The binder covers a compact patch on a DUF3307 domain-containing protein from Actinomycetes: the end of a helix, the loop that follows it and the nearby amino terminus. This surface is largely hydrophobic, with an acidic side chain and exposed backbone groups among its polar features.

The target sequence is: MTGAAVFAAVLGTYLVAHQVGDYWVQTDHQAQTKGRPGWSGRWACTKHVATYTLTLALCLATVDWWLGMPVQPAWAAAGLTVSAVTHYWADRRATLAWLADLLGSGGFYRAGTGLATGAAHLDQSWHWLWLGIAALITTGP

The starting binder is a nanobody of 115 residues: QLQLVESGGGLVQAGGSMRLSCAASRNDYFATMGWHRQAPGKQRELVAKIYKYLADYADSVKGRFTISRDNTKNTVYLQMNSLKVEDTAVYYCAARELRFGPAYWGQGTQVTVSS

Predicted starting complex, target first:
């Protein structure tokens, strides 16, 4: 299996696992609390990132074993760590809002209502970016 | 195209040891590499296989044979110790690129164990 094919399988796995981790495994309490200041927010965010990262790891381990891919545990751990750190950072919400303001997208970040918000789009695009980088790291040299 | 090149076969006395090697002609990853054998008048049987990093052995060879692989050389080895006359067979290398893909076979190498 070529390096490009391994990367594509890892990336696809991470994107599927992301949808499960953010939309099915994450609880309503975590989603509503994780961005609040103080220790209740930090703890809710930590629990979410832990279960999200576990979801990524289990899906990766399953696909890696099922297909017989050459994924190395050390590289996978590095990629998952990068995903966990960047996921925590953005899910604290003030952090992502600050970045959106810095880059000139603050208006977009605050646009929209209900489920169609700029904040949701920037949040998901950030996670996708770092899953792409995590997949590169996981595939290794 | 892909070729599996076996080496290391020959004649050995019972109780002796022998090491088989099999190298793939392409520098590709193989999820499974392993060894089968076929004695005269018998069907080909699995001897040992290694899937990623986990080895599996036929009951008749457990404790006597050890399979290992060198991923940098795309080579699989079969260390055969405490050889018995009944281990006499043609030993075939096999490999798969993925769990469900087609198997590729080597040409076979004769192992003869004399009493």
């Amino acid at each position: 299996m070529t390096g490009a094919a391994v990367f594509a399988a890892v990336l696809g796995t991470y994107l599927v696992a992301h949808q499960v981790g953010d939309y099915w495994v994450q609880t309503d309490h975590q989603a509503q609390t994780k961005g609040r200041p103080g220790w209740s927010g930090r703890w809710a965010c930590t629990k979410h990132v832990a279960t999200y990262t576990l979801t990524l790891a289990l899906c990766l381990a399953t696909v890696d074993w099922w297909l017989g891919m050459p994924v190395q545990p050390a590289w996978a751990a590095a990629g998952l760590t990068v995903s966990a750190v960047t996921h925590y950072w953005a899910d604290r919400r003030a952090t992502l809002a600050w970045l959106a303001d810095l880059l000139g997208s603050g208006g977009f970040y605050r646009a929209g209502t209900g489920l169609a918000t700029g904040a949701a789009h920037l949040d998901q695009s950030w996670h996708w970016l770092w899953l792409g980088i995590a997949a590169l790291i996981t595939t290794g040299p | 195209q892909l070729q599996l090149v076996e080496s290391g076969g020959g004649l050995v006395q019972a109780g002796g040891s022998m090491r088989l090697s099999c190298a793939a002609s392409r520098n590709d990853y193989f999820a499974t590499m392993g060894w089968h054998r076929q004695a005269p008048g018998k069907q080909r049987e699995l001897v040992a296989k290694i899937y990623k990093y986990l080895a599996d052995y036929a009951d008749s060879v457990k404790g006597r044979f050890t399979i290992s692989r060198d991923n940098t050389k795309n080579t699989v080895y079969l260390q055969m110790n405490s050889l018995k006359v009944e281990d006499t067979a043609v030993y075939y290398c096999a490999a798969r690129e993925l769990r469900f893909g087609p198997a590729y076979w080597g040409q076979g190498t004769q192992v003869t164990v004399s009493s």

Numbering is sequential along each chain and follows no antibody convention. On the target, D64, W65, W66 and L67 close the helix, and G68, M69 and P70 begin the loop. The binder's CDR1 meets this loop, CDR2 spans the junction from D64 to M69, and CDR3 reaches W66, L67 and M1. All structures here are computed, so every effect on binding is a prediction and not a measurement. Each mutant is built from the running best, initially the starting binder, and compared with it.

## Mutant 1: Y29R

In CDR1, Y29 hydrogen-bonds to the backbone of target G68 and rests against M69 and P70. With arginine in its place, the mutant ranks worse and is set aside. It has no reliably modeled placement, but a flexible, charged chain plausibly covers methionine and proline less well than a ring does.

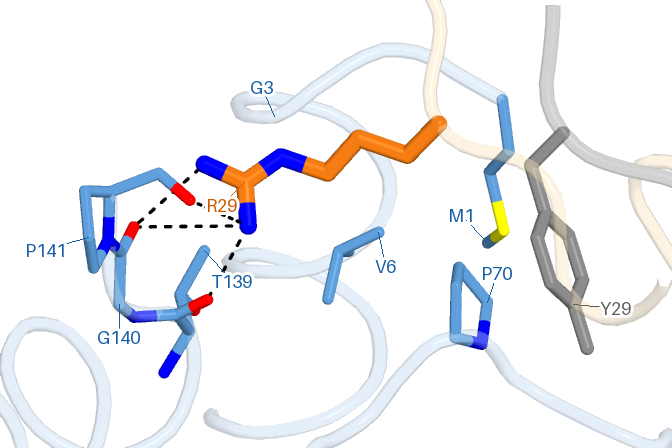
Y29R is shown with the old side chain in gray, the new one in orange and target residues, including M1 and P70, in blue. Each close-up shows one of several predicted models, with close polar atoms joined by dashes; a bond that most other predictions lack is treated as absent in the text.

## Mutant 2: F100W

Tryptophan replaces F100, a CDR3 residue that lies against target W66. The mutant ranks about the same, leaving the running best unchanged. W100 touches both W66 and L67, while binder Y29 trades its hydrogen bond to G68 for a backbone bond with M1. These changes bring no evident net benefit.

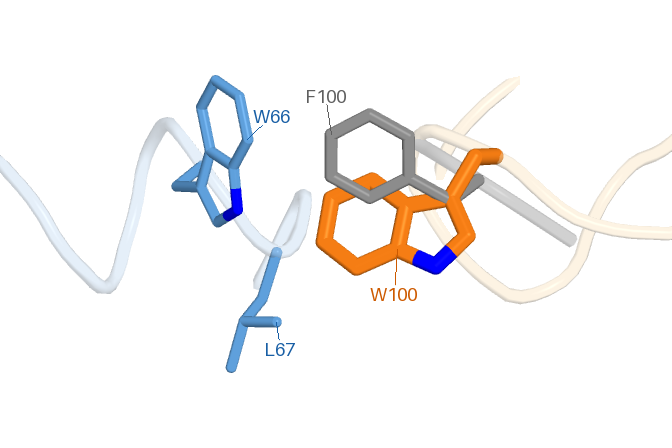
F100W is shown beside target W66 and L67.

## Mutant 3: K52M and R99I

Binder K52 forms a salt bridge with target D64, hydrogen-bonds to the M69 backbone and touches W65 and G68. Binder R99 lies against W66 and bonds to the backbones of W66 and L67. Changing them to methionine and isoleucine is predicted to diminish binding, and neither substitution is kept. No dependable arrangement emerges; lost polar contacts may matter, but the two effects cannot be separated.

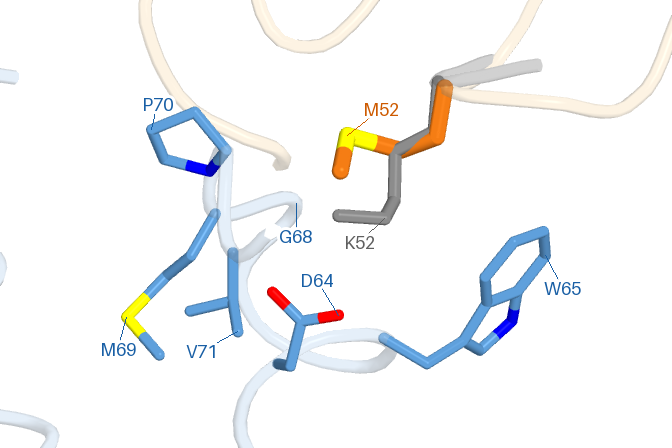
K52M is overlaid on the earlier pose near target D64, W65 and M69.

## Mutant 4: R99Y and F100W

Tyrosine and tryptophan replace neighboring CDR3 residues that both touch target W66, with R99 also bonding to the W66 and L67 backbones. The pair is inferior by the score and is dropped. Its placement is uncertain. Since F100W alone makes little difference, suspicion falls on R99Y or on the combination of two bulky rings.

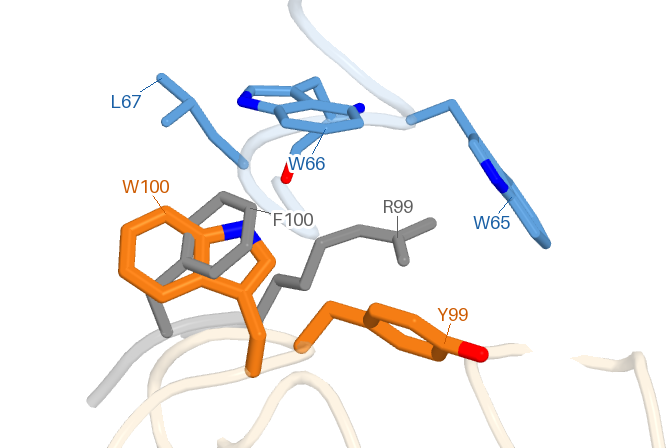
R99Y and F100W are overlaid on the earlier pose beside target W65, W66 and L67.

## Mutant 5: Y51F and G101S

Y51 in CDR2 touches target W65 and G68 and hydrogen-bonds to their backbones, whereas G101 in CDR3 has no stable target contact. With phenylalanine and serine at these positions, the mutant ranks better and becomes the running best.

F51 retains the packing without the hydrogen bonds, and S101 likewise makes no lasting contact. Elsewhere, binder Y29 gains a backbone bond with M1, and binder L98 reaches L67. The tyrosine hydroxyl therefore seems dispensable, although neither substitution can be credited alone.

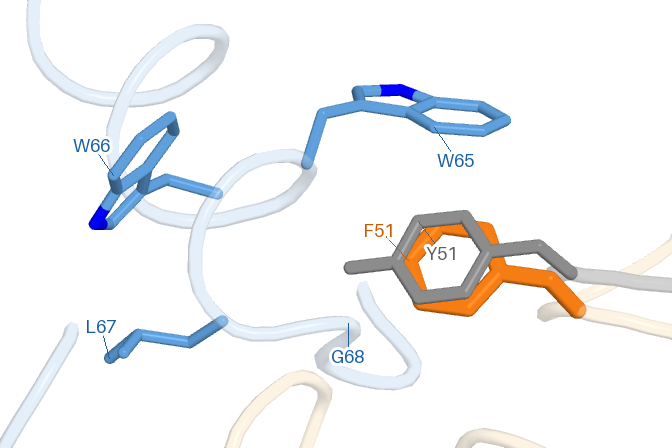
Y51F is shown with target W65, W66, L67 and G68.

## Mutant 6: L98W

L98 in CDR3, now touching target L67, becomes tryptophan. This substitution is expected to enhance affinity and is carried forward. W98 contacts M1, A5, L67 and M69, while binder Y29 exchanges contact with M69 for M1. The broad indole probably spans a hydrophobic surface, between the amino terminus and the helix end, that leucine only partly covers.

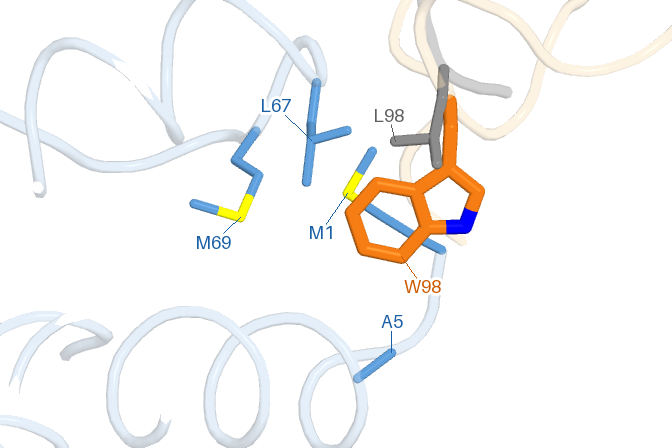
L98W is shown among target M1, A5, L67 and M69.

## Mutant 7: Y29F and K52Y

Phenylalanine replaces Y29, which touches target M1 and P70 and shares a backbone bond with M1. Tyrosine replaces K52, the partner of D64, G68 and M69. The mutant ranks far worse and is discarded. It cannot be placed with confidence; losing the salt bridge is a plausible cause, though this pair does not isolate it.

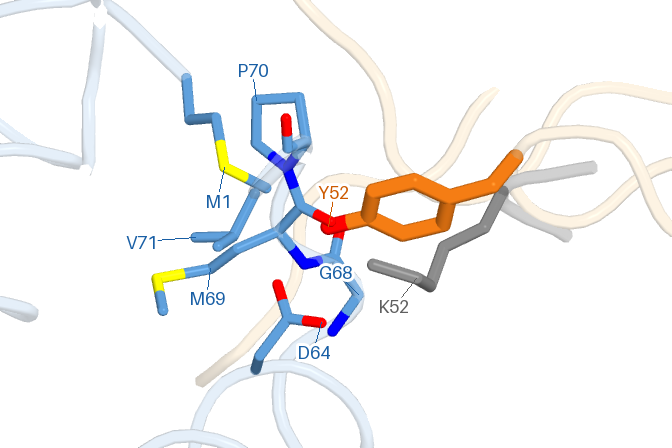
K52Y is overlaid on the earlier pose near target D64, G68 and M69.

## Mutant 8: R99Y

In the running best, R99 lies along target W65, W66 and L67 and pairs its backbone with that of L67. Tyrosine here is predicted to diminish binding greatly, so arginine stays. The modeled complex is unreliable, but a rigid ring may be unable to follow the helix end as the flexible arginine does, which would also fit mutant 4.

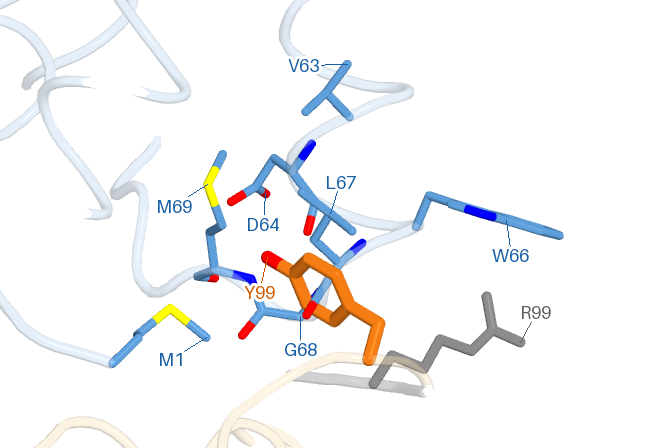
R99Y is overlaid on the earlier pose near target W66, L67 and G68.

## Mutant 9: F100W

F100 still touches target W66, and tryptophan now replaces it in a binder carrying F51, W98 and S101. The mutant is superior by the score and becomes the running best. W100 keeps the contact and adds a hydrogen bond to the W66 backbone, while binder E97 gains contact with M1. Indole offers a donor that phenylalanine lacks. The contrast with mutant 2 suggests that its benefit depends on the surrounding binder residues.

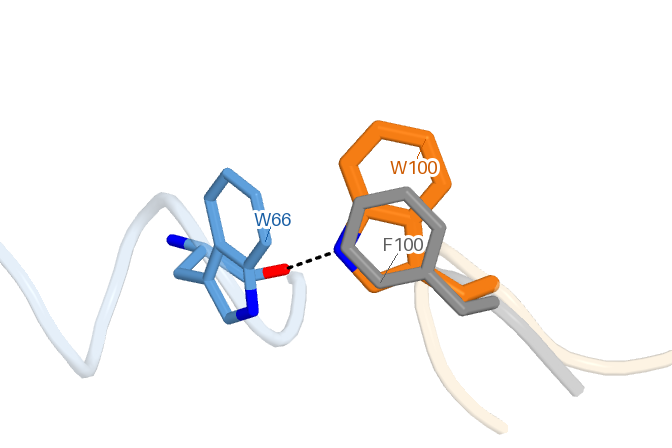
F100W is shown against target W66.

## Mutant 10: K52V

Valine replaces K52, which pairs with target D64, bonds to the M69 backbone and touches W65 and G68. A large reduction in affinity is expected, and the running best stands. No trustworthy placement is found. Short and nonpolar, valine can supply neither of lysine's polar interactions, which probably explains the loss.

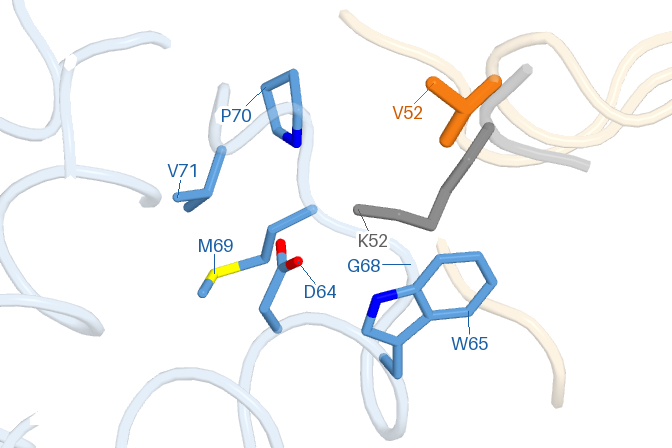
K52V is overlaid on the earlier pose beside target D64, W65 and M69.

## Mutant 11: A31Y

A31 in CDR1 sits against target G68 and here becomes tyrosine. The mutant is far inferior by the score, so alanine is retained. Its contacts cannot be assigned reliably. Alanine facing glycine allows a close approach between the chains, and a large ring likely has no room there.

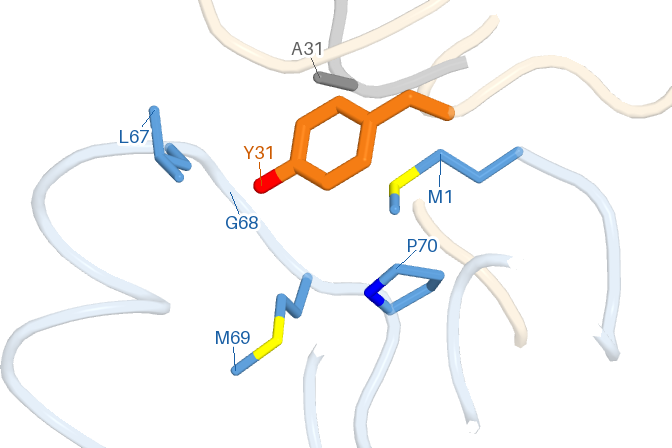
A31Y is shown near target L67, G68 and M69.

## Mutant 12: K52H

Histidine takes the place of K52, the binder's link to the target D64 carboxylate and M69 backbone. The mutant ranks far worse and is not kept.

The binder shifts, with H52 hydrogen-bonding to D64 and touching D64 and P73. Binder Y29 leaves M1 and gains V71 and Q72, F51 gains D64, and Y53 loses W65. A shorter, mostly neutral side chain apparently cannot replace the salt bridge while preserving the original fit.

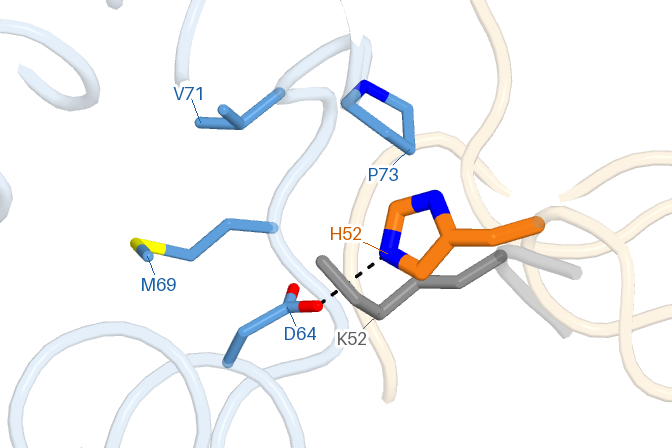
K52H is shown near target D64, M69, V71 and P73, with the old binder overlaid on the new pose.

## Mutant 13: K52Y

Tyrosine now replaces K52 alone, at its site among target D64, W65, G68 and M69. Binding is predicted to diminish sharply, and lysine remains. The model settles on no convincing arrangement. A neutral ring seems a poor substitute for the charged amine, and this substitution could by itself account for mutant 7.

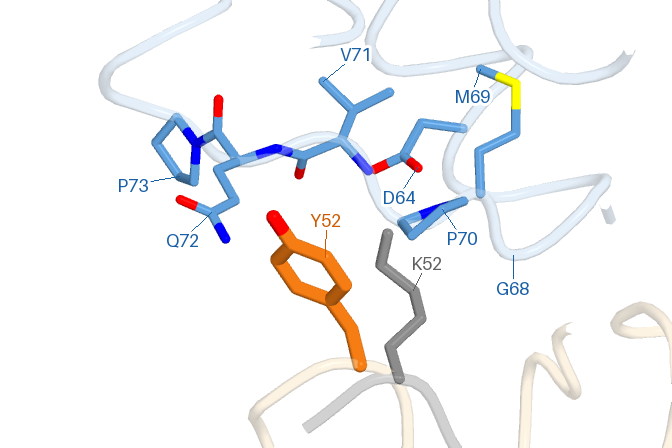
K52Y is shown with target D64 and the stretch from G68 to P73.

## Mutant 14: Y29V and W100F

Binder Y29 touches target M1, M69 and P70 and shares a backbone bond with M1; binder W100 touches W66 and bonds to its backbone. Replacing them with valine and phenylalanine gives a mutant that ranks far worse and is discarded. Its orientation is unresolved. W100F undoes the substitution of mutant 9, and valine probably covers less of the loop, but their shares in the loss are unknown.

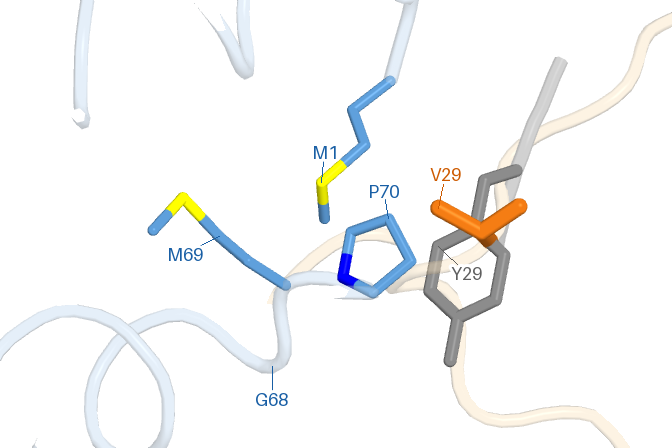
Y29V is overlaid on the earlier pose near target M1, G68, M69 and P70.

## Mutant 15: F51L

Leucine replaces F51, whose ring lies against target W65 and G68. The substitution is expected to reduce affinity and is not adopted. L51 keeps W65 but loses G68; binder Y53 also loses contact with W65, while R99 gains it. Hydrophobicity alone seems insufficient, since both aromatic residues seen here span a junction that leucine does not.

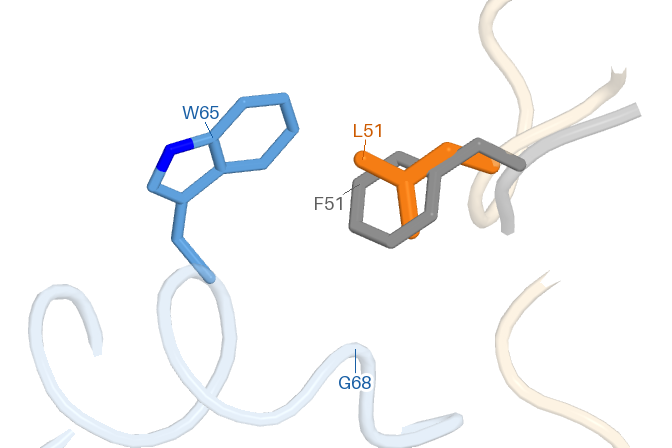
F51L is shown beside target W65 and G68.

## Mutant 16: K52L

K52, which touches target W65 and G68 alongside its polar bonds to D64 and M69, becomes leucine. By the score this mutant is far inferior, and the running best is unchanged. No secure placement results. As with valine, a hydrocarbon chain probably cannot compensate for the missing amine.

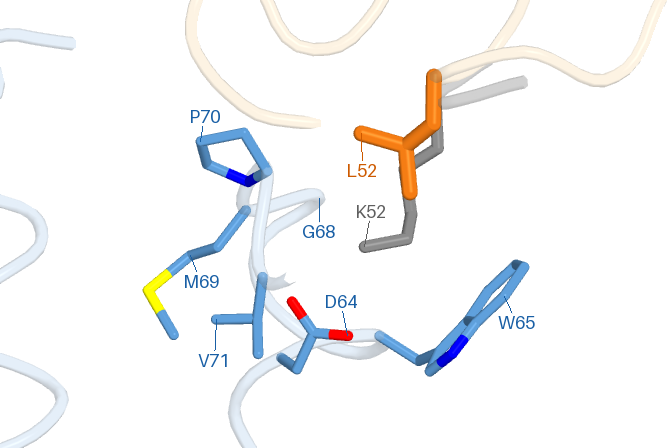
K52L is overlaid on the earlier pose near target D64, W65 and G68.

## Mutant 17: K52S

Serine replaces K52 opposite target D64 and the M69 backbone. The mutant ranks far worse, so lysine is kept. The geometry of the complex is uncertain, but polarity alone appears inadequate: serine has neither the reach nor the charge of lysine.

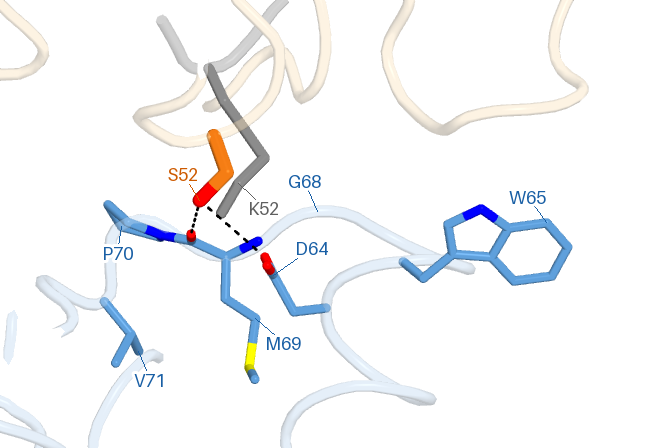
K52S is shown near target D64, W65, G68 and M69.

## The final design

The overall best is mutant 9, which carries Y51F, L98W, F100W and G101S. It ranks far better than the starting binder, and its predicted interface is of moderate confidence.

Its sequence is: QLQLVESGGGLVQAGGSMRLSCAASRNDYFATMGWHRQAPGKQRELVAKIFKYLADYADSVKGRFTISRDNTKNTVYLQMNSLKVEDTAVYYCAAREWRWSPAYWGQGTQVTVSS

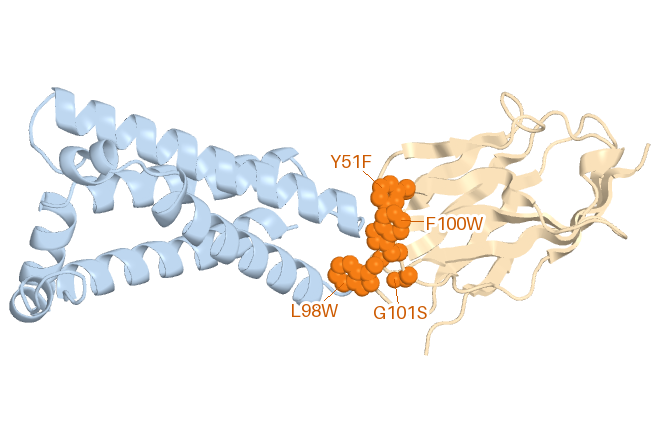
The final complex is shown with the target in pale blue, the binder in pale orange and the side chains that differ from the start as orange spheres.

## What the target asks of a binder

The predictions favor a long, positively charged side chain at binder position 52, surrounded by aromatic packing. Lysine reaches both target D64 and the M69 backbone, and every replacement tried alone ranks far worse. Beside it, phenylalanine at 51 covers target W65 and G68, with binder Y53 and L54 also meeting W65.

In CDR3, the predictions favor tryptophan at 98 to span target M1, A5, L67 and M69, and arginine at 99 to follow the helix end. Tryptophan at 100 engages W66 and its backbone, though its advantage appears only in the background containing F51, W98 and S101. In CDR1, tyrosine at 29 suits target M1, M69 and P70, and alanine at 31 suits the close approach to G68.

The substitutions to avoid, on these predictions, are those that remove the lysine at 52, exchange the ring at 51 for leucine or that at 29 for arginine, or put tyrosine at 31 or 99. Added bulk appears useful where there is hydrophobic surface to cover and room to reach it.